The target is D-aminoacyl-tRNA deacylase from Microsporidia.

Target sequence: MKVVLQRVKAADVYHEKKSIATIKNGYVLLVGIGKNDTQITIEKMVTKILKYKLFENWKKNIVDKNFEILVLSQFTLFAKFNGNKPDFHDARSHEEAKEHFLQAIETFKSLYDEDKIKNGIFGVHLEIELVNDGPVTIIKEF

Starting nanobody (VHH), numbered sequentially along the chain: QVQLVESGGGLVQAGGSLRLSCAASGSIDSLNAMGWYRQAPGKQRELVAAIKAKGKEKYADSVKGRFTLSRDNAKNTVYLQMNSLKPEDTAVYYCNVFLETRYWGQGTQVTVSS

Modelled complex:
Amino acid sequence: MKVVLQRVKAADVYHEKKSIATIKNGYVLLVGIGKNDTQITIEKMVTKILKYKLFENWKKNIVDKNFEILVLSQFTLFAKFNGNKPDFHDARSHEEAKEHFLQAIETFKSLYDEDKIKNGIFGVHLEIELVNDGPVTIIKEF
Amino acid sequence: QVQLVESGGGLVQAGGSLRLSCAASGSIDSLNAMGWYRQAPGKQRELVAAIKAKGKEKYADSVKGRFTLSRDNAKNTVYLQMNSLKPEDTAVYYCNVFLETRYWGQGTQVTVSS
Repeated sequence: MKVVLQRVKAADVYHEKKSIATIKNGYVLLVGIGKNDTQITIEKMVTKILKYKLFENWKKNIVDKNFEILVLSQFTLFAKFNGNKPDFHDARSHEEAKEHFLQAIETFKSLYDEDKIKNGIFGVHLEIELVNDGPVTIIKEF
Repeated sequence: QVQLVESGGGLVQAGGSLRLSCAASGSIDSLNAMGWYRQAPGKQRELVAAIKAKGKEKYADSVKGRFTLSRDNAKNTVYLQMNSLKPEDTAVYYCNVFLETRYWGQGTQVTVSS
């Protein structure tokens, strides 16, 4: 599993020019689901993301701040280039990745405030508008 | 590292009450969530009630007002008080503790006769 975390002051997600999800302070979390990822992989990722101390000079986590998380599926995190065209061979299949994406959302909601967890639509074109706070961008593999 | 032992299941008539207990045998000081799930024959495991680390509780809509979570931190124990039981509450009830991942008990059978 590959994750890109951006700490944000605000983020908004659009599908066909309509806002579908909005957060204030918190994280935009881009989640790429790999072929070997399991429910245990998801649970470990969620637990670690919630515990990372990325606020107040690295002293407080997102739960301490009662901030929001916007979860987005991003299979392109598995991009490999053997030329100029990307290959996504190591990414999970579309149908299985959708199931794991929904499991990730439910896992965040089971551990944190459901009202603080927002998500995009899986498998559609999205436009993302955000203000990165820092900036702070973290790449993690699970 | 954590072992969970459920107790308090059994056979009860509709409208009756049961109290489930879940005792943890390992450290749960870093607990992120705990609660109860149930699985009826031929159905998927579903959430019944949970309490999160900050004390926020969640109940399934089908049990709201009838079931109550409590915990005794000194005894490392979680309780589910089940009142006004219905035949549709018949299931195996599983204790769950979420540390870095989920840990499950072996389950306790609850059977509600009409």

All structures here are predicted, and the effect of each edit is inferred from a model's assessment of the interface rather than measured.

## Variant 1: positions 98 and 100

With tryptophan in place of Phe98 and glycine in place of Glu100, both in the binder's CDR3, predicted binding is far weaker than for the starting design, which remains the baseline. Phe98 rests against target Glu43, Thr107 and Leu111, and the Glu100 backbone hydrogen-bonds to target Thr47. The model cannot place the variant reliably. Added bulk, lost charge or a more flexible loop could each be responsible.

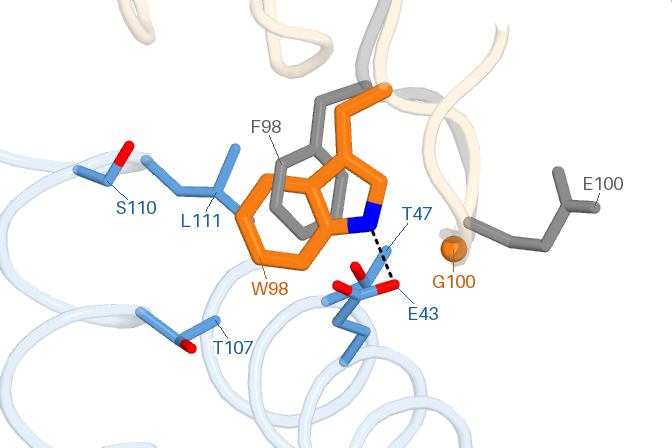
Tryptophan in place of Phe98 and glycine in place of Glu100, with old side chains in gray, new in orange, and target Glu43, Thr47, Thr107 and Leu111 in blue. Dashes in these pictures mark polar contacts in a single prediction; the text counts only contacts that most of the models share.

## Variant 2: position 100

Asparagine in place of Glu100, on its own, makes the nanobody much less likely to bind, by the model. No dependable binding geometry emerges. The original bond to target Thr47 uses the backbone, which asparagine also has, so that contact does not explain the result. The missing negative charge may matter.

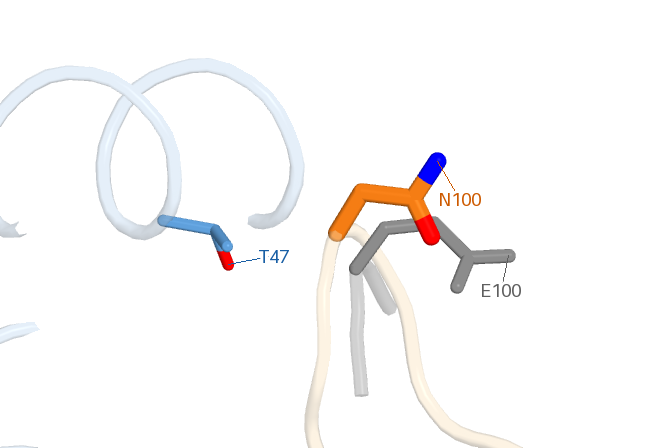
Asparagine in place of Glu100, beside target Thr47.

## Variant 3: positions 53 and 56

CDR2 receives leucine in place of Ala53 and arginine in place of Lys56, and predicted affinity increases. Ala53 has no consistent partner, whereas Leu53 reaches target Leu50, Val63 and Leu111 and forms a main-chain hydrogen bond with Leu111. Arg56 keeps the salt bridge to target Asp113, while adding a hydrogen bond to Asn66 and contact with Tyr112. Elsewhere, binder Asn32 gains a hydrogen bond to target Lys51, and binder Lys58 stops packing against target Glu114.

Covering a hydrophobic patch and extending the polar network are both plausible benefits, although their shares cannot be separated. Both edits enter the baseline.

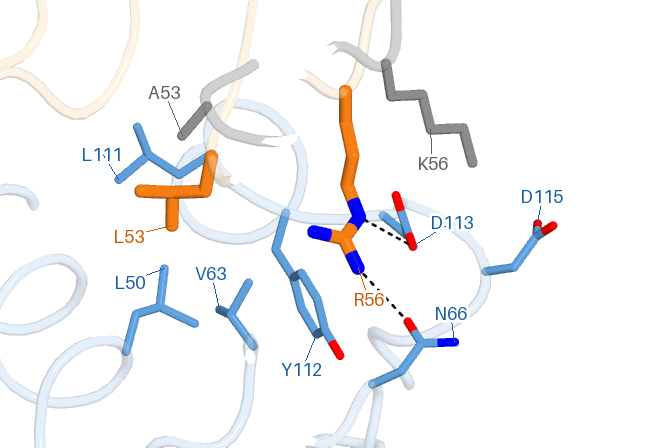
Leucine in place of Ala53 and arginine in place of Lys56, with target Leu50, Val63, Asn66, Leu111, Tyr112 and Asp113.

## Variant 4: position 53

The modelled interaction gets far weaker with aspartate in place of Leu53. Leucine's hydrophobic contacts and main-chain bond give way to a glancing contact with target Val63, and binder Lys52 also loses touch with target Leu111. A short, charged side chain probably pays to shed water here and finds no compensating partner. Leucine stays.

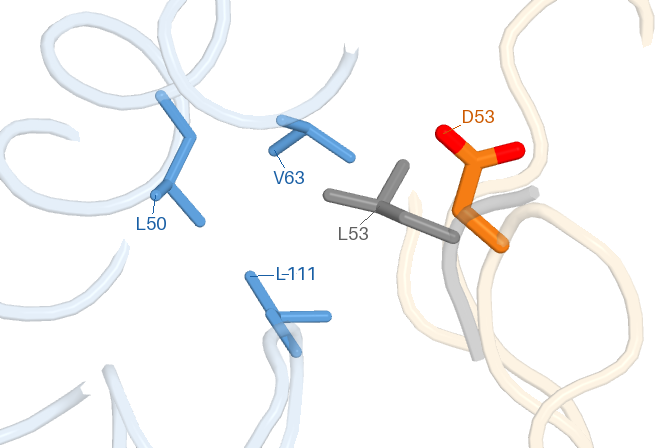
Aspartate in place of Leu53, with target Leu50, Val63 and Leu111.

## Variant 5: position 98

Leucine in place of Phe98 sharply decreases predicted affinity and is not kept. The baseline ring lies against target Glu43, Thr107 and Leu111, but the variant's position on the target is uncertain. Since leucine is also hydrophobic, the site appears to need the size or flat shape of the ring as well.

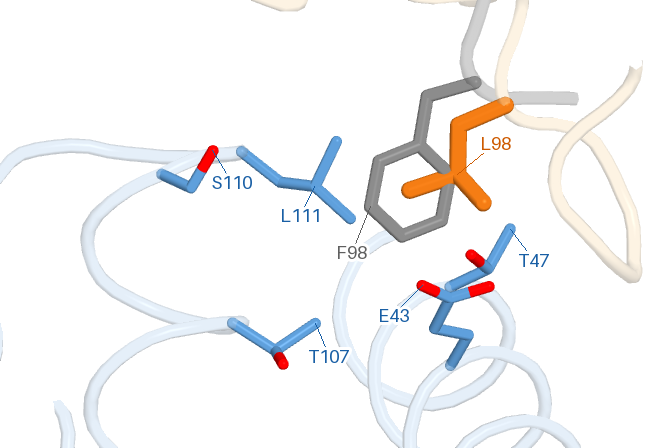
Leucine in place of Phe98, near target Glu43, Thr107 and Leu111.

## Variant 6: positions 53 and 98

This variant has phenylalanine in place of Leu53 and methionine in place of Phe98, and its predicted binding is much weaker. Both original residues touch target Leu111, and the model finds no convincing arrangement for their replacements. A ring may crowd the patch at position 53, or methionine may stand in poorly for one at 98. Neither edit is retained.

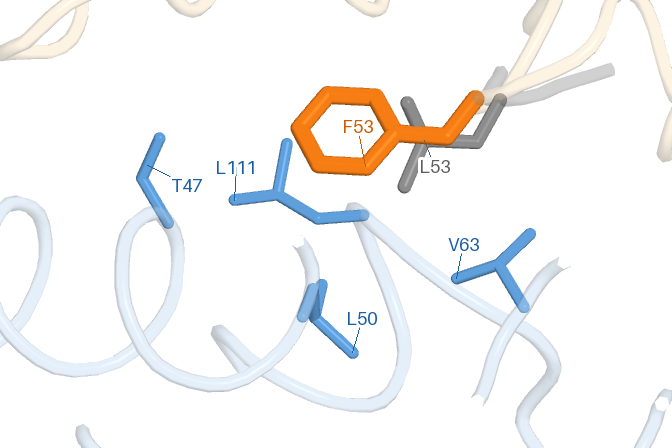
Phenylalanine in place of Leu53, with target Thr47, Leu50, Val63 and Leu111.

## Variant 7: positions 33 and 101

Isoleucine in place of Ala33 in CDR1, together with arginine in place of Thr101 in CDR3, leaves the design far less likely to bind, by the model. In the baseline, which stands, Ala33 grazes target Leu111 and Thr101 contacts target Ile40, Glu43 and Lys44. The variant cannot be docked with confidence, so crowding by isoleucine and repulsion between arginine and Lys44 are only possibilities.

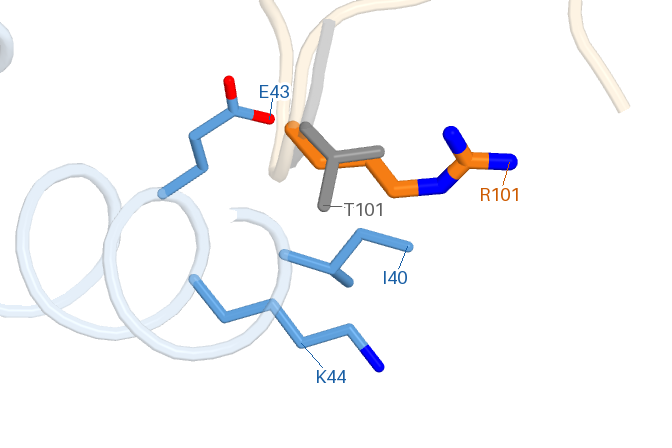
Arginine in place of Thr101, with target Ile40, Glu43 and Lys44.

## Variant 8: position 100

Predicted binding is essentially unchanged with aspartate in place of Glu100. The backbone hydrogen bond to target Thr47 persists. Aspartate is tolerated where the similarly sized but neutral asparagine is not, albeit on an earlier baseline, which suggests that charge matters more than length. The baseline keeps glutamate.

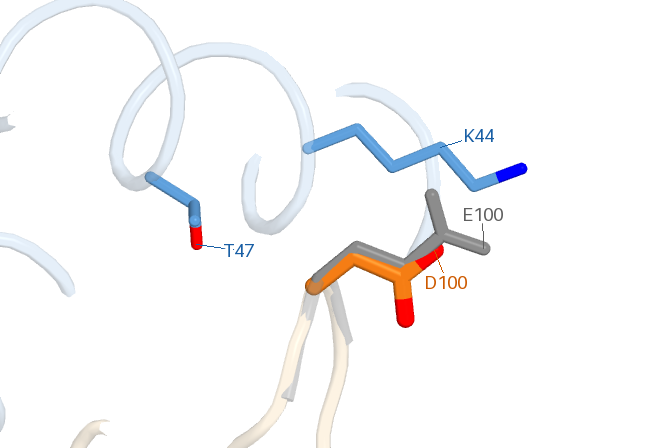
Aspartate in place of Glu100, near target Lys44 and Thr47.

## Variant 9: positions 52 and 98

With valine in place of Lys52 in CDR2 and asparagine in place of Phe98, predicted affinity decreases steeply. Lys52 hydrogen-bonds to the backbone of target Lys109 and Tyr112 and lies along Ser110 and Leu111. Valine's side chain cannot form those bonds, and asparagine lacks the ring that meets target Thr107 and Leu111. Either loss could explain why no reliable complex is predicted, and both edits are dropped.

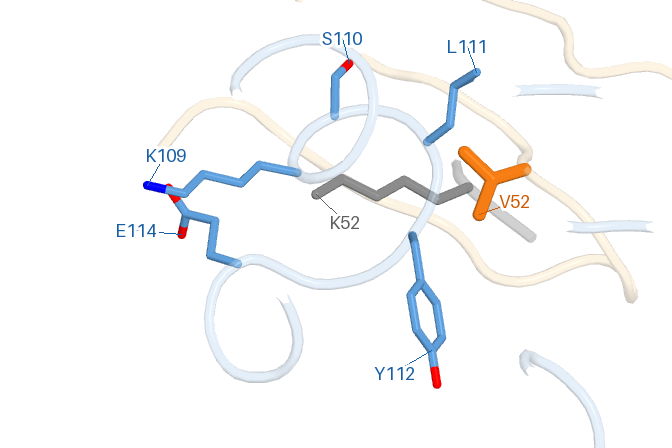
Valine in place of Lys52, with target Lys109, Ser110, Leu111 and Tyr112.

## Variant 10: position 33

Phenylalanine in place of Ala33 makes the modelled interaction much weaker. The ring contacts target Leu111 more fully than alanine does, and binder Lys52 gains a hydrogen bond to the backbone of target Ser110. However, binder Leu53 and Glu100 lose their backbone bonds to target Leu111 and Thr47, respectively, and the salt bridge from binder Lys58 to target Glu114 breaks. The bulk seems to shift the surrounding loops, so a local gain costs contacts across the interface. Alanine remains.

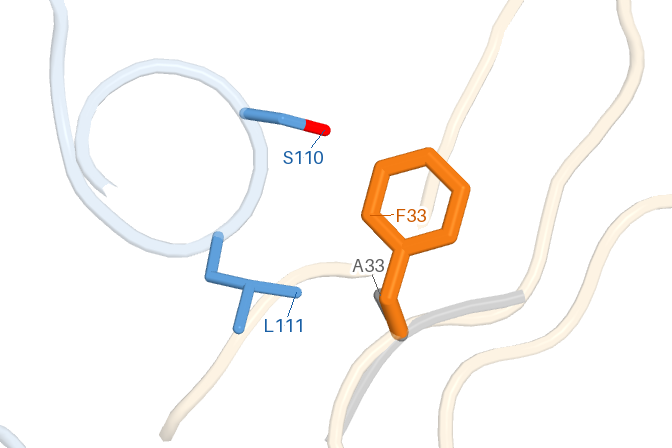
Phenylalanine in place of Ala33, beside target Ser110 and Leu111.

## Variant 11: positions 32 and 55

Aspartate in place of Asn32 in CDR1 and aspartate in place of Gly55 in CDR2 give stronger predicted binding. At position 32, the hydrogen bond to target Lys51 becomes a salt bridge, while position 55 has no persistent target contact before or after. Binder Arg56 adds a hydrogen bond to the backbone of target Val63, and binder Phe98 now touches target Ser110. Charge pairing with Lys51 is the most direct explanation, but neither edit is tested alone. Both are carried forward.

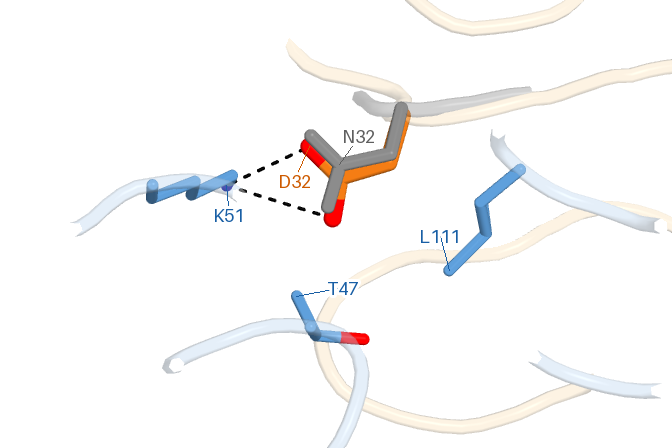
Aspartate in place of Asn32, with target Thr47, Lys51 and Leu111.

## Variant 12: position 101

With isoleucine in place of Thr101, the nanobody is more likely to bind, by the model. Both residues lie against target Glu43 and Lys44, and binder Arg102 loses its packing with Glu43, so the contacts alone do not account for the gain. Isoleucine may better cover the nonpolar stems of these charged target side chains. It joins the baseline.

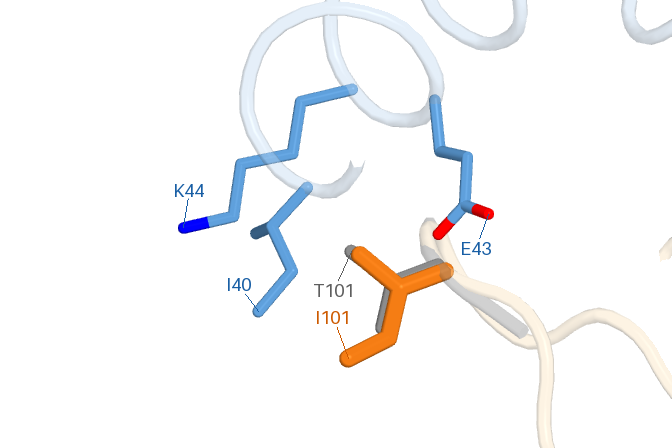
Isoleucine in place of Thr101, with target Ile40, Glu43 and Lys44.

## Variant 13: position 33

Predicted affinity decreases greatly with proline in place of Ala33. Alanine only brushes target Ser110 and Leu111, yet the variant has no well-defined placement. Proline restricts the backbone and removes an amide hydrogen, which may distort the end of CDR1. The baseline is unchanged.

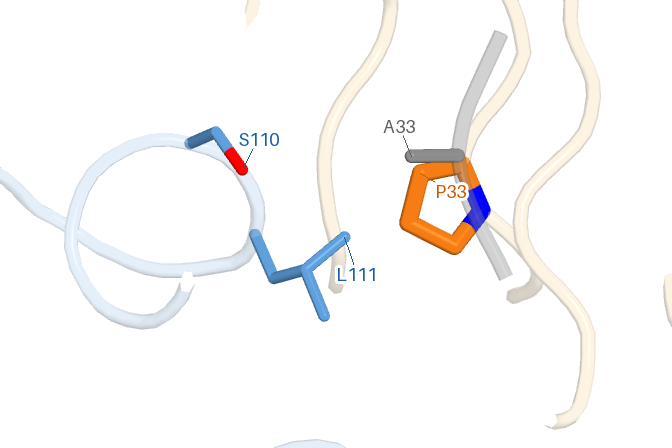
Proline in place of Ala33, near target Ser110 and Leu111.

## Variant 14: position 32

Tryptophan in place of Asp32 gives far weaker predicted binding. The salt bridge to target Lys51 is exchanged for packing against Leu50, Lys51 and Leu111. Binder Phe98 and Arg102 pick up contact with target Glu43, but binder Leu53 loses target Leu50, and binder Arg56 loses both its hydrogen bond and its packing with target Val63. The indole probably competes with CDR2 for the hydrophobic patch while sacrificing a charge pair. Aspartate is retained.

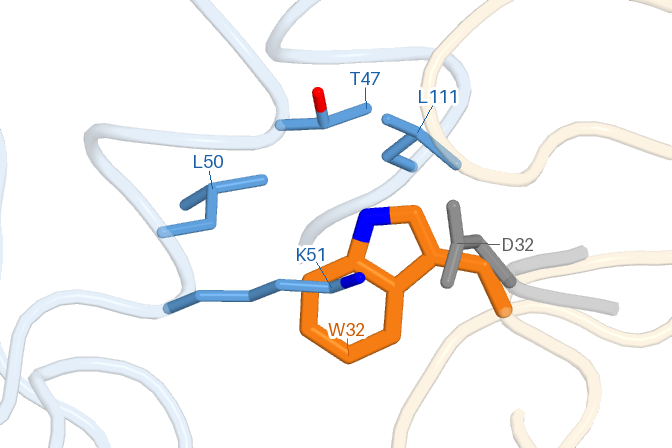
Tryptophan in place of Asp32, with target Leu50, Lys51 and Leu111.

## Variant 15: positions 52 and 100

When methionine in place of Lys52 is combined with glutamine in place of Glu100, the modelled interaction gets much weaker. Methionine preserves contact with target Ser110, Leu111 and Tyr112, but not the hydrogen bonds to the backbone of Lys109 and Tyr112. Glutamine keeps the backbone bond to target Thr47. Binder Phe98 and Arg102 gain packing with target Glu43, while binder Arg56 loses it with target Val63. The lost lysine bonds and the neutralized position 100 may both contribute, and neither edit is adopted.

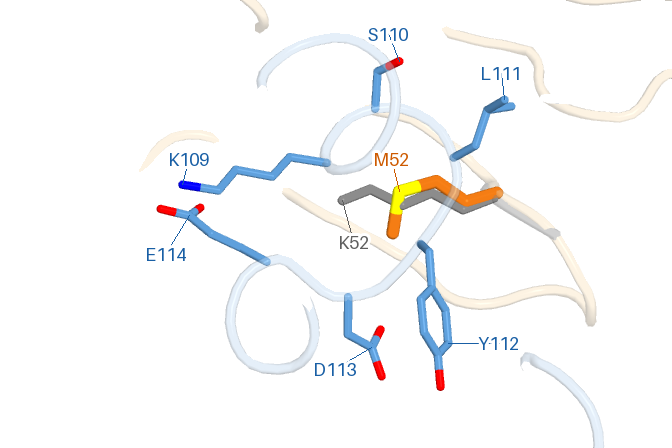
Methionine in place of Lys52, with target Lys109, Ser110, Leu111 and Tyr112.

## Variant 16: position 98

Asparagine in place of Phe98, now as a single edit, leaves the design much less likely to bind, by the model. The baseline ring sits against target Thr107, Ser110 and Leu111, whereas the variant yields no trustworthy complex. A small polar amide presumably cannot cover that surface, and phenylalanine stays.

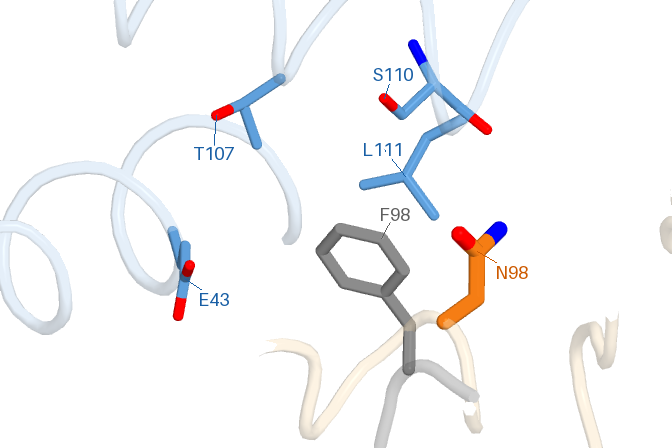
Asparagine in place of Phe98, with the variant laid onto the baseline's pose beside target Glu43, Thr107, Ser110 and Leu111.

## Final design and target preferences

The best design overall is variant 12, whose predicted binding is far stronger than that of the starting nanobody. Its accumulated edits are Asp32, Leu53, Asp55, Arg56 and Ile101.

Final sequence: QVQLVESGGGLVQAGGSLRLSCAASGSIDSLDAMGWYRQAPGKQRELVAAIKLKDREKYADSVKGRFTLSRDNAKNTVYLQMNSLKPEDTAVYYCNVFLEIRYWGQGTQVTVSS

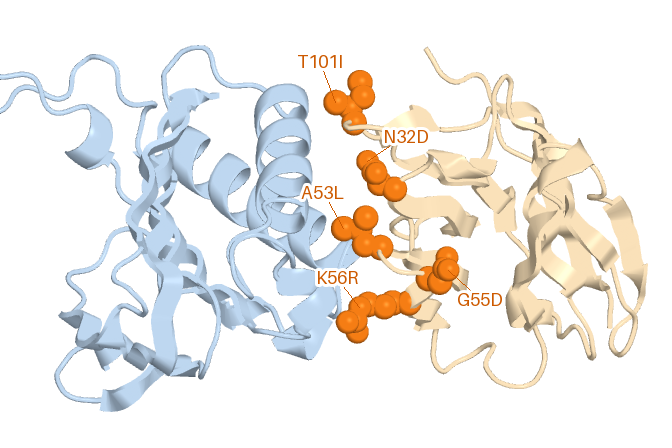
The whole final complex, with the target in pale blue, the binder in pale orange and side chains that differ from the start as orange spheres.

The predictions favor a closely fitted hydrophobic center around target Leu111. Binder Leu53 covers Leu50, Val63 and Leu111, while binder Phe98 meets Thr107, Ser110 and Leu111. At binder position 101, isoleucine is preferred to threonine against target Glu43 and Lys44.

Around this center, the model favors specific charged side chains on the binder: Asp32 paired with target Lys51, Lys52 bonded to the backbone of target Lys109 and Tyr112, and Arg56 reaching target Val63, Asn66 and Asp113. Position 100 appears to need an acid, either glutamate or aspartate, even though its hydrogen bond uses the backbone. Asp55 has no demonstrated role of its own.

The predictions argue against aspartate at binder position 53, tryptophan at 32, bulk or proline at 33, and neutral residues at 100. Every variant that replaces Phe98 or Lys52 is also disfavored, although Lys52 is only changed alongside another edit. Extra packing from a larger side chain is not favored when it displaces the contacts of neighboring loops.